The binder covers a surface of the target, an alpha/beta fold hydrolase from a Saprospiraceae bacterium, made up of a helix, a neighbouring strand and the loops around them. Much of this patch is nonpolar, with polar side chains and backbone groups offering hydrogen bonds.

Target sequence: MVTAQEYRFVEIQDGQLGFRTYGSGDPLLIINGSPGNGSDDNIFLAKKLSKHFQTIIFDYRGTGASYINKIDSNSITFEKMVTDIEKVRIGLGVKKWNVLGHGFGGLIATQYASKYPENIKRFTINRLKLKLIKIYN

Starting binder: MIKMKDVKTAKDLVKVFEKILKKKGGPKKAALVLFAGAAMAGEDIDIDDIRSVVKGDKKAIEVKKKYSKLIVEEAKKGNIDLEDLDQFIK

Predicted complex (target, then binder):
Amino acid sequence: MVTAQEYRFVEIQDGQLGFRTYGSGDPLLIINGSPGNGSDDNIFLAKKLSKHFQTIIFDYRGTGASYINKIDSNSITFEKMVTDIEKVRIGLGVKKWNVLGHGFGGLIATQYASKYPENIKRFTINRLKLKLIKIYN
Amino acid sequence: MIKMKDVKTAKDLVKVFEKILKKKGGPKKAALVLFAGAAMAGEDIDIDDIRSVVKGDKKAIEVKKKYSKLIVEEAKKGNIDLEDLDQFIK
Repeated sequence: MVTAQEYRFVEIQDGQLGFRTYGSGDPLLIINGSPGNGSDDNIFLAKKLSKHFQTIIFDYRGTGASYINKIDSNSITFEKMVTDIEKVRIGLGVKKWNVLGHGFGGLIATQYASKYPENIKRFTINRLKLKLIKIYN
Repeated sequence: MIKMKDVKTAKDLVKVFEKILKKKGGPKKAALVLFAGAAMAGEDIDIDDIRSVVKGDKKAIEVKKKYSKLIVEEAKKGNIDLEDLDQFIK
């Protein structure tokens, strides 16, 4: 059985943010599309892409392994979610990373890129999957 | 002052961005609003377009026009609600 501590943590203002990495090489942040859930739904994609990238997934503040003292409209904001992502970058020692977002994660990705464009190598929002789903479903 | 509820055309939306540019942190705030709208509209977004708007360089005007047109088109189809962008303006 391969068992390792999957979660690593960075300090955030009112708690800790949990994240996981897979593989090595060129860093790729994968921002999950479900704002109320942790990052478990992205493990398969992160592991699949880890053959070519160091993939990073994280649990949004107040979800999964991430905690904050109080969950309310003041603590769950786009600005704080973006700041959390930047703290993960710093905690990993990553200078620039590739960013991939889907659904809600795509929105967060645009907010992060607008605040920290200098920290991004490549930027992808998974728009084609949404179109293909609408067309073939 | 033009509000999101009154935006009917891409030209109207560009006017909203020009008002935002007059505020503190204007180019980054304009990027936050513009690219939130583009993401909601399901558009492919080039990082160089984001950099252009954040820097406020000479390409930024054309980038704002490009994405404003796409955003308004999707809003007219009923696929997005422009008033959802108000949360990014403050």

All structures here, and all verdicts on binding, come from computation rather than experiment. Each variant carries substitutions in the binder and is compared with the incumbent, the best design so far.

At the start, binder helix 2 lies along the target's helix, around Thr110 and Gln111. Helix 3 meets target Ser114, Ile120 and Phe123, while Phe88, on helix 5, rests against target Phe78 and Leu107.

## Positions 36 and 43

What happens with Ala36 to Leu and Glu43 to Leu?

Result: A large predicted gain makes this the incumbent. On helix 2, Ala36 only grazes the target, whereas the longer leucine packs against its Leu107 and Thr110. Loop position 43 makes no lasting contact either way. The binder shifts, bringing Ala39 onto target Ile125 and Leu128 but losing hydrogen bonds to target Gln111 and Lys115. Added nonpolar contact may help, though neither substitution is tested alone.

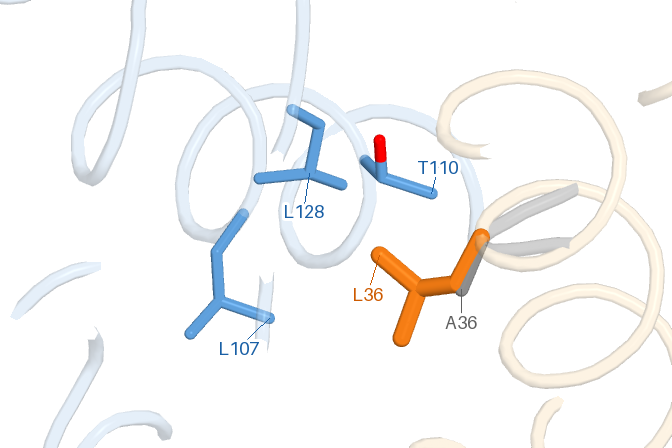
Binder Ala36 to Leu near target Leu107, Thr110 and Leu128, with the old side chain gray, the new one orange and target residues blue. These views use one predicted model apiece and draw its polar contacts as dashes; the discussion ignores those that don't recur across predictions.

## Positions 50 and 88

How do Ile50 to Ala and Phe88 to Leu fare?

Result: The pair is expected to hurt badly. In the incumbent, Ile50 sits against target Ala113 and Phe123, and Phe88 against target Leu107 and Leu130. Both replacements are smaller and may leave gaps, but the variant cannot be placed reliably on the target, so this is inference.

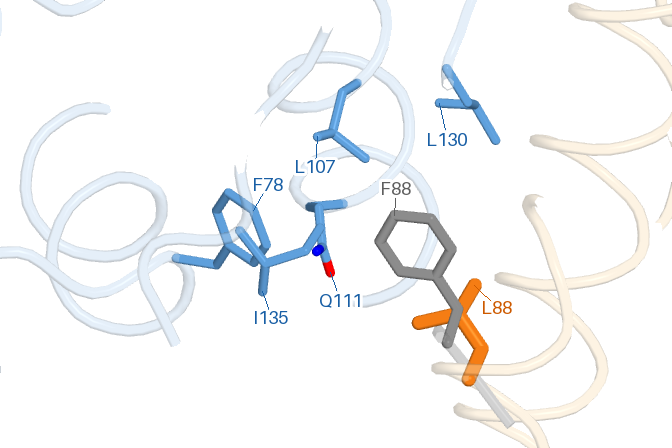
Binder Phe88 to Leu near target Phe78, Leu107 and Leu130.

## Positions 47, 50 and 54

What about Ile47 to Tyr, Ile50 to Gln and Val54 to Ala?

Result: The calculation strongly disfavors them. These helix 3 residues form a nonpolar ridge over target Ala113, Ser114, Pro117, Ile120 and Phe123. Changing its shape and polarity plausibly spoils the fit, and no dependable binding arrangement emerges.

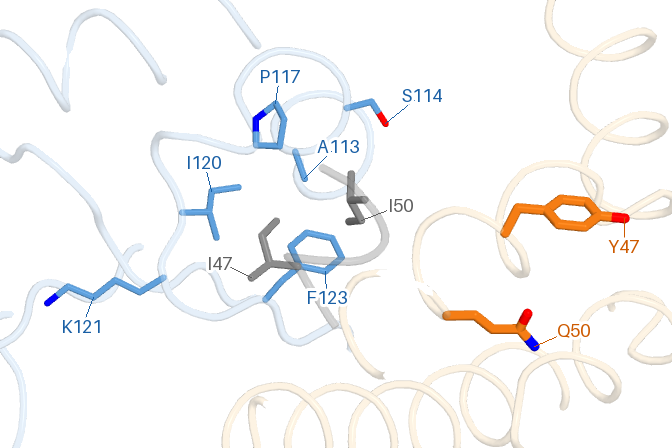
Binder Ile47 to Tyr and Ile50 to Gln near target Ala113, Ile120 and Phe123.

## Positions 31, 36 and 51

What comes of Ala31 to His, Leu36 to Met and Arg51 to Val?

Result: The variant badly underperforms in silico, and its placement is uncertain. Valine cannot reproduce Arg51's side-chain hydrogen bonds to the target backbone at Pro117 and Ile120. Histidine adds bulk near target Ser114, and methionine alters the residue covering target Leu107. Any of these could matter.

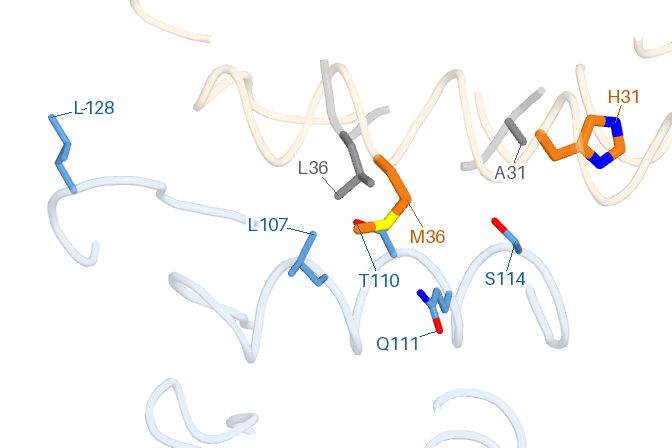
Binder Leu36 to Met and Ala31 to His near target Leu107, Thr110 and Ser114.

## Positions 28, 36 and 51

How does the binder take Lys28 to Pro, Leu36 to Ala and Arg51 to Lys?

Result: A large loss is predicted, with no trustworthy model of the complex. Proline could distort helix 2 where Lys28 meets target Lys115, and alanine shortens the reach toward target Leu107. Lysine keeps arginine's charge but lacks its forked, hydrogen-bonding tip.

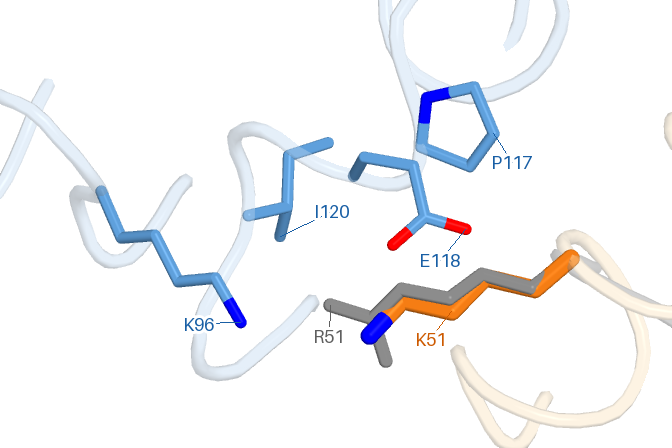
Binder Arg51 to Lys near target Lys96, Pro117 and Ile120.

## Positions 50, 84 and 88

What do Ile50 to Leu, Asp84 to Ser and Phe88 to Trp bring?

Result: They are predicted to be very harmful, leaving the docking unresolved. Asp84, on helix 5, had touched target Leu130 and Lys131. The other substitutions keep nonpolar character but change branching or size, hinting that greasiness alone may not suffice.

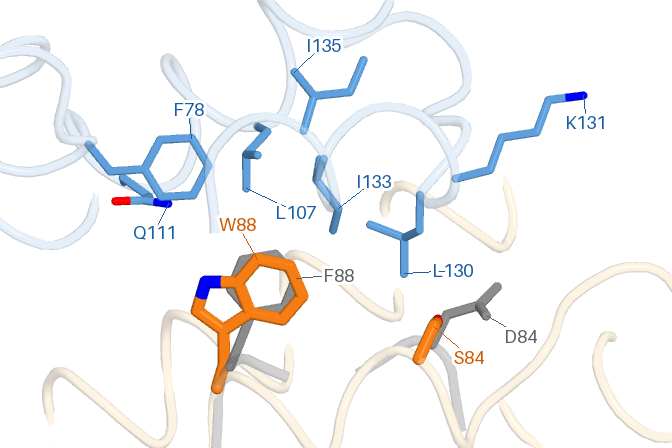
Binder Phe88 to Trp and Asp84 to Ser near target Leu107, Leu130 and Lys131.

## Positions 39 and 51

What is the effect of Ala39 to Gly and Arg51 to Leu?

Result: The predicted loss is large. Glycine gives up most of Ala39's contact with target Ile125 and Leu128. Leu51 lies against target Pro117 and Glu118, but arginine's hydrogen bonds to the backbone are gone. Removing a positive charge near target Lys96 apparently fails to compensate, as does new contact between Ile45 and target Ile125.

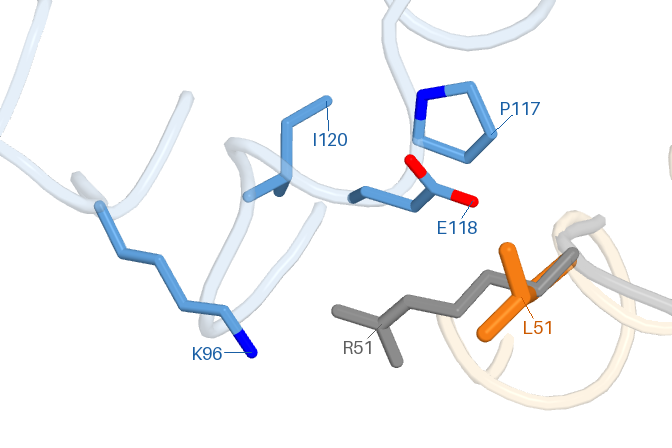
Binder Arg51 to Leu near target Pro117, Glu118 and Ile120.

## Positions 50 and 87

Where do Ile50 to Gln and Gln87 to Ile lead?

Result: This variant is heavily disfavored by the calculation and finds no convincing placement. Gln87 only brushes target Leu130, so suspicion falls more on position 50, where a polar amide would face the nonpolar target residues Ala113 and Phe123.

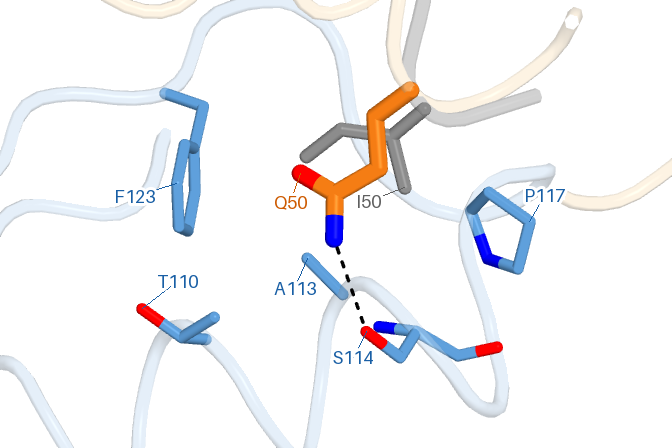
Binder Ile50 to Gln near target Ala113 and Phe123.

## Positions 36, 47 and 54

How about Leu36 to Ile, Ile47 to Val and Val54 to Phe?

Result: These are expected to hurt considerably, and the complex is poorly defined. Valine may fall short of target Ile120 and Phe123, while phenylalanine could crowd target Ser114 and Pro117. Isoleucine also reshapes the side chain facing target Leu107.

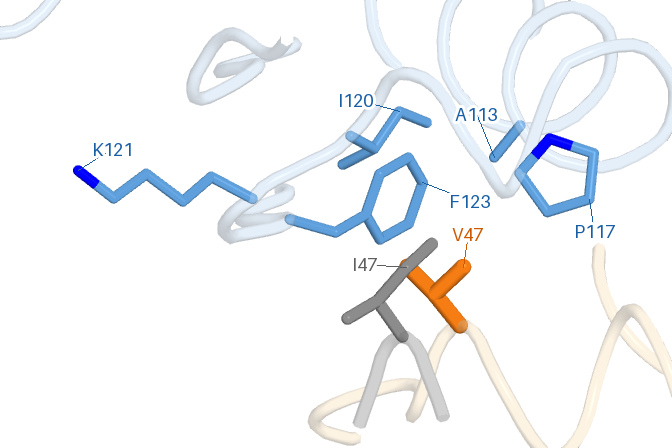
Binder Ile47 to Val near target Pro117, Ile120 and Phe123.

## Positions 47, 50 and 84

What follows from Ile47 to Phe, Ile50 to Ser and Asp84 to Ser?

Result: The design falls far behind in silico, with no reliable fit. Both isoleucines had pressed on target Phe123, and a rigid ring beside a small hydroxyl may match it poorly. Asp84's contact with target Lys131 is also at stake.

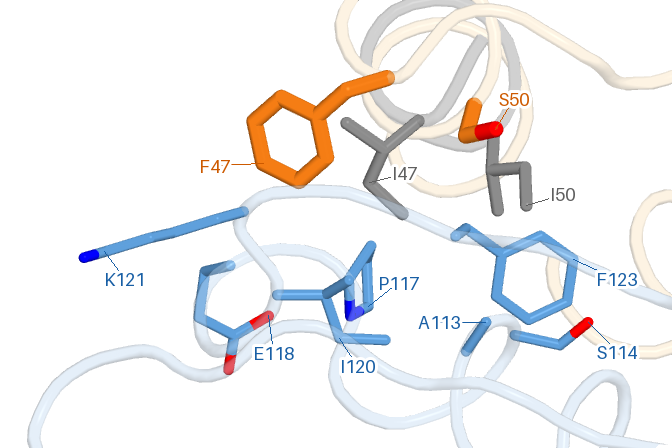
Binder Ile47 to Phe and Ile50 to Ser near target Ala113, Ile120 and Phe123.

## Positions 28, 32 and 36

What happens with Lys28 to Met, Leu32 to Gln and Leu36 to Ala?

Result: The set is predicted to be helpful and becomes the incumbent. Met28 keeps the contact with target Lys115 without putting like charges together. Leu32 had packed against target Thr110 and Gln111, with a backbone hydrogen bond involving target Ser114; Gln32 makes both its packing contact and a backbone hydrogen bond with target Gln111.

Ala36 again only skims the surface, so leucine is not essential there. As the binder shifts, Phe35 gains target Thr110, Met40 gains target Leu107 and Phe88 gains target Gln111, while Ala39 loosens and Ile47 leaves target Pro117. The credit belongs to the combination.

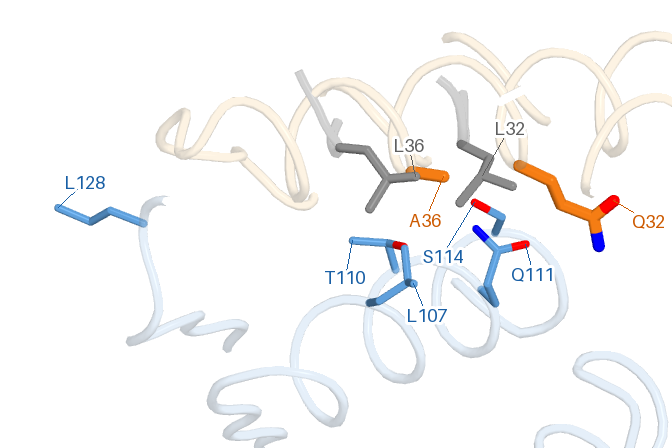
Binder Leu32 to Gln and Leu36 to Ala near target Leu107, Thr110 and Gln111.

## Positions 11 and 72

What do Lys11 to Glu and Val72 to Ile do?

Result: They are predicted to be harmless but offer no clear gain, so the incumbent stays. These positions, on helices 1 and 4, make no sustained target contact before or after, which probably explains why even a charge reversal passes.

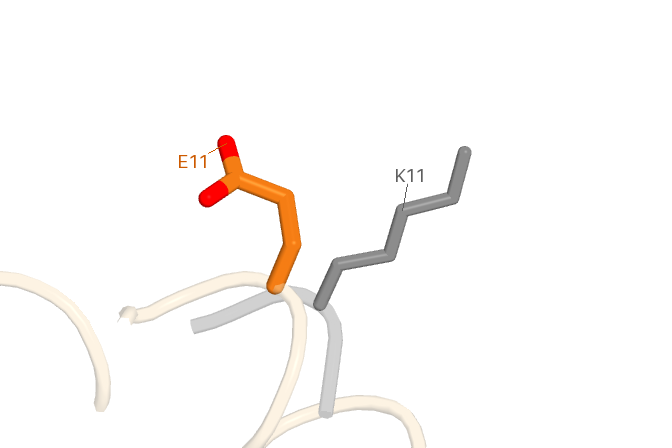
Binder Lys11 to Glu, with no target residue close enough to draw.

## Positions 35 and 87

How do Phe35 to Asn and Gln87 to Tyr fare?

Result: The calculation strongly disfavors the pair and settles on no clear arrangement. Asparagine removes the ring covering target Thr110, while tyrosine adds bulk where Gln87 lightly touches target Phe78 and Ile135.

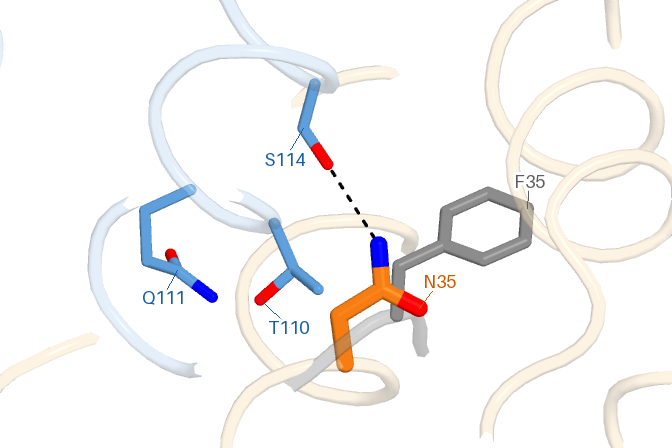
Binder Phe35 to Asn near target Thr110 and Gln111.

## Positions 36, 45 and 84

What about Ala36 to Arg, Ile45 to Thr and Asp84 to Pro?

Result: A steep loss is predicted, and the placement is unreliable. Arginine brings a long, charged side chain toward target Leu107. Threonine makes loop position 45 more polar against target Phe123 and Ile125, and proline may disturb helix 5.

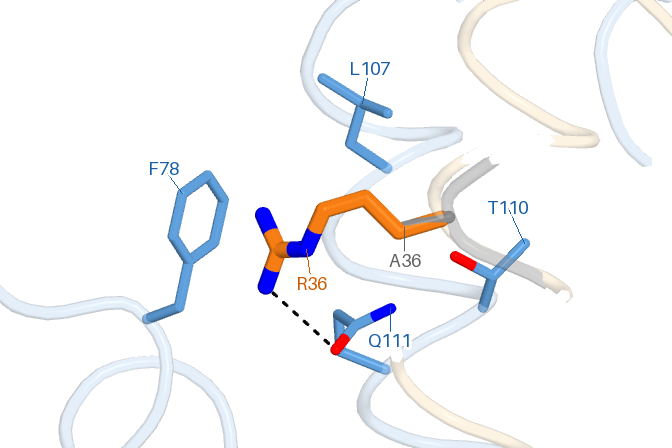
Binder Ala36 to Arg near target Phe78, Leu107 and Thr110.

## Positions 35, 51 and 87

What comes of Phe35 to Tyr, Arg51 to Gln and Gln87 to Met?

Result: The variant underperforms by a wide margin in silico, without a credible docking. Tyrosine adds a hydroxyl that may find no room near target Thr110, and glutamine may not reach arginine's backbone partners. Position 87 had made only glancing contact.

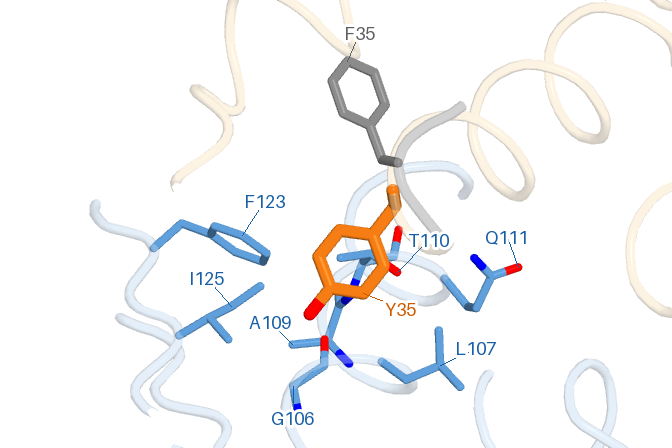
Binder Phe35 to Tyr near target Leu107, Thr110 and Phe123.

## Positions 47, 54 and 88

How does the binder take Ile47 to Val, Val54 to Phe and Phe88 to Leu?

Result: They are expected to hurt severely, and the complex remains unresolved. The same helix 3 pair also fared poorly earlier, suggesting a shape mismatch. Leucine additionally removes the ring resting on target Phe78, Leu107 and Gln111.

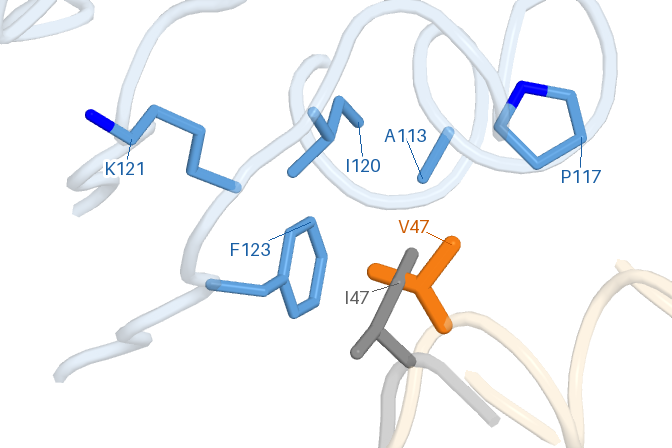
Binder Ile47 to Val near target Ile120 and Phe123.

## Positions 39 and 51

What is the effect of Ala39 to Ile and Arg51 to Glu?

Result: The pair is predicted to be very harmful, with no dependable placement. Isoleucine may crowd the space by target Gly106, Thr110 and Ile125, and glutamate cannot donate arginine's hydrogen bonds to backbone carbonyls.

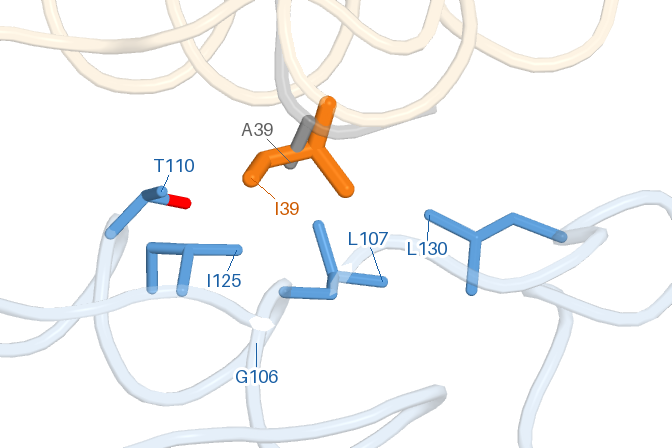
Binder Ala39 to Ile near target Gly106, Thr110 and Ile125.

## The best design

The best design differs from the start by Lys28 to Met, Leu32 to Gln and Glu43 to Leu. It is a large predicted gain overall, with a confidently modelled interface. Contacts do not explain what, if anything, Leu43 contributes.

Final binder: MIKMKDVKTAKDLVKVFEKILKKKGGPMKAAQVLFAGAAMAGLDIDIDDIRSVVKGDKKAIEVKKKYSKLIVEEAKKGNIDLEDLDQFIK

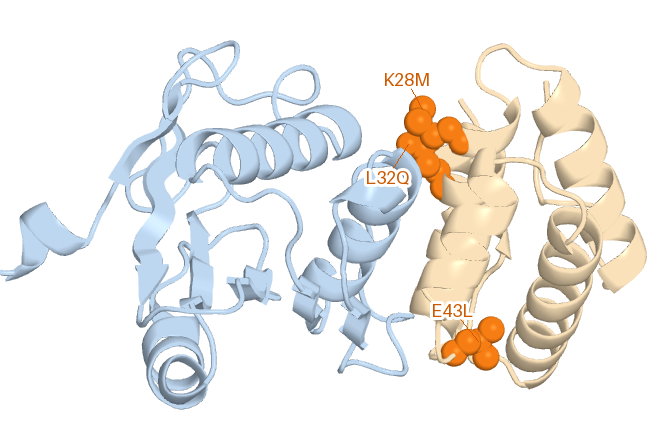
The final complex, with the target pale blue, the binder pale orange and side chains that differ from the start as orange spheres.

## What this target wants

The predictions favor branched nonpolar side chains along the binder's loop and helix 3: Ile45, Ile47 and Ile50 around target Phe123, and Val54 against target Ser114 and Pro117. Beside them, they favor Arg51 hydrogen bonding to the target backbone.

Along the target's helix, they favor uncharged Met28 by Lys115, polar Gln32 by Gln111, and aromatic Phe35 and Phe88 over Thr110 and Leu107, respectively. Binder Met40 adds contact with target Leu107 and a backbone hydrogen bond to target Leu130, and alanine suffices at binder positions 36 and 39.

The calculations argue against resizing the isoleucines, Val54 or the phenylalanines, making them polar, replacing Arg51, or putting proline in the contacting helices. Because substitutions always came in groups, these preferences are inferred from patterns rather than established one residue at a time.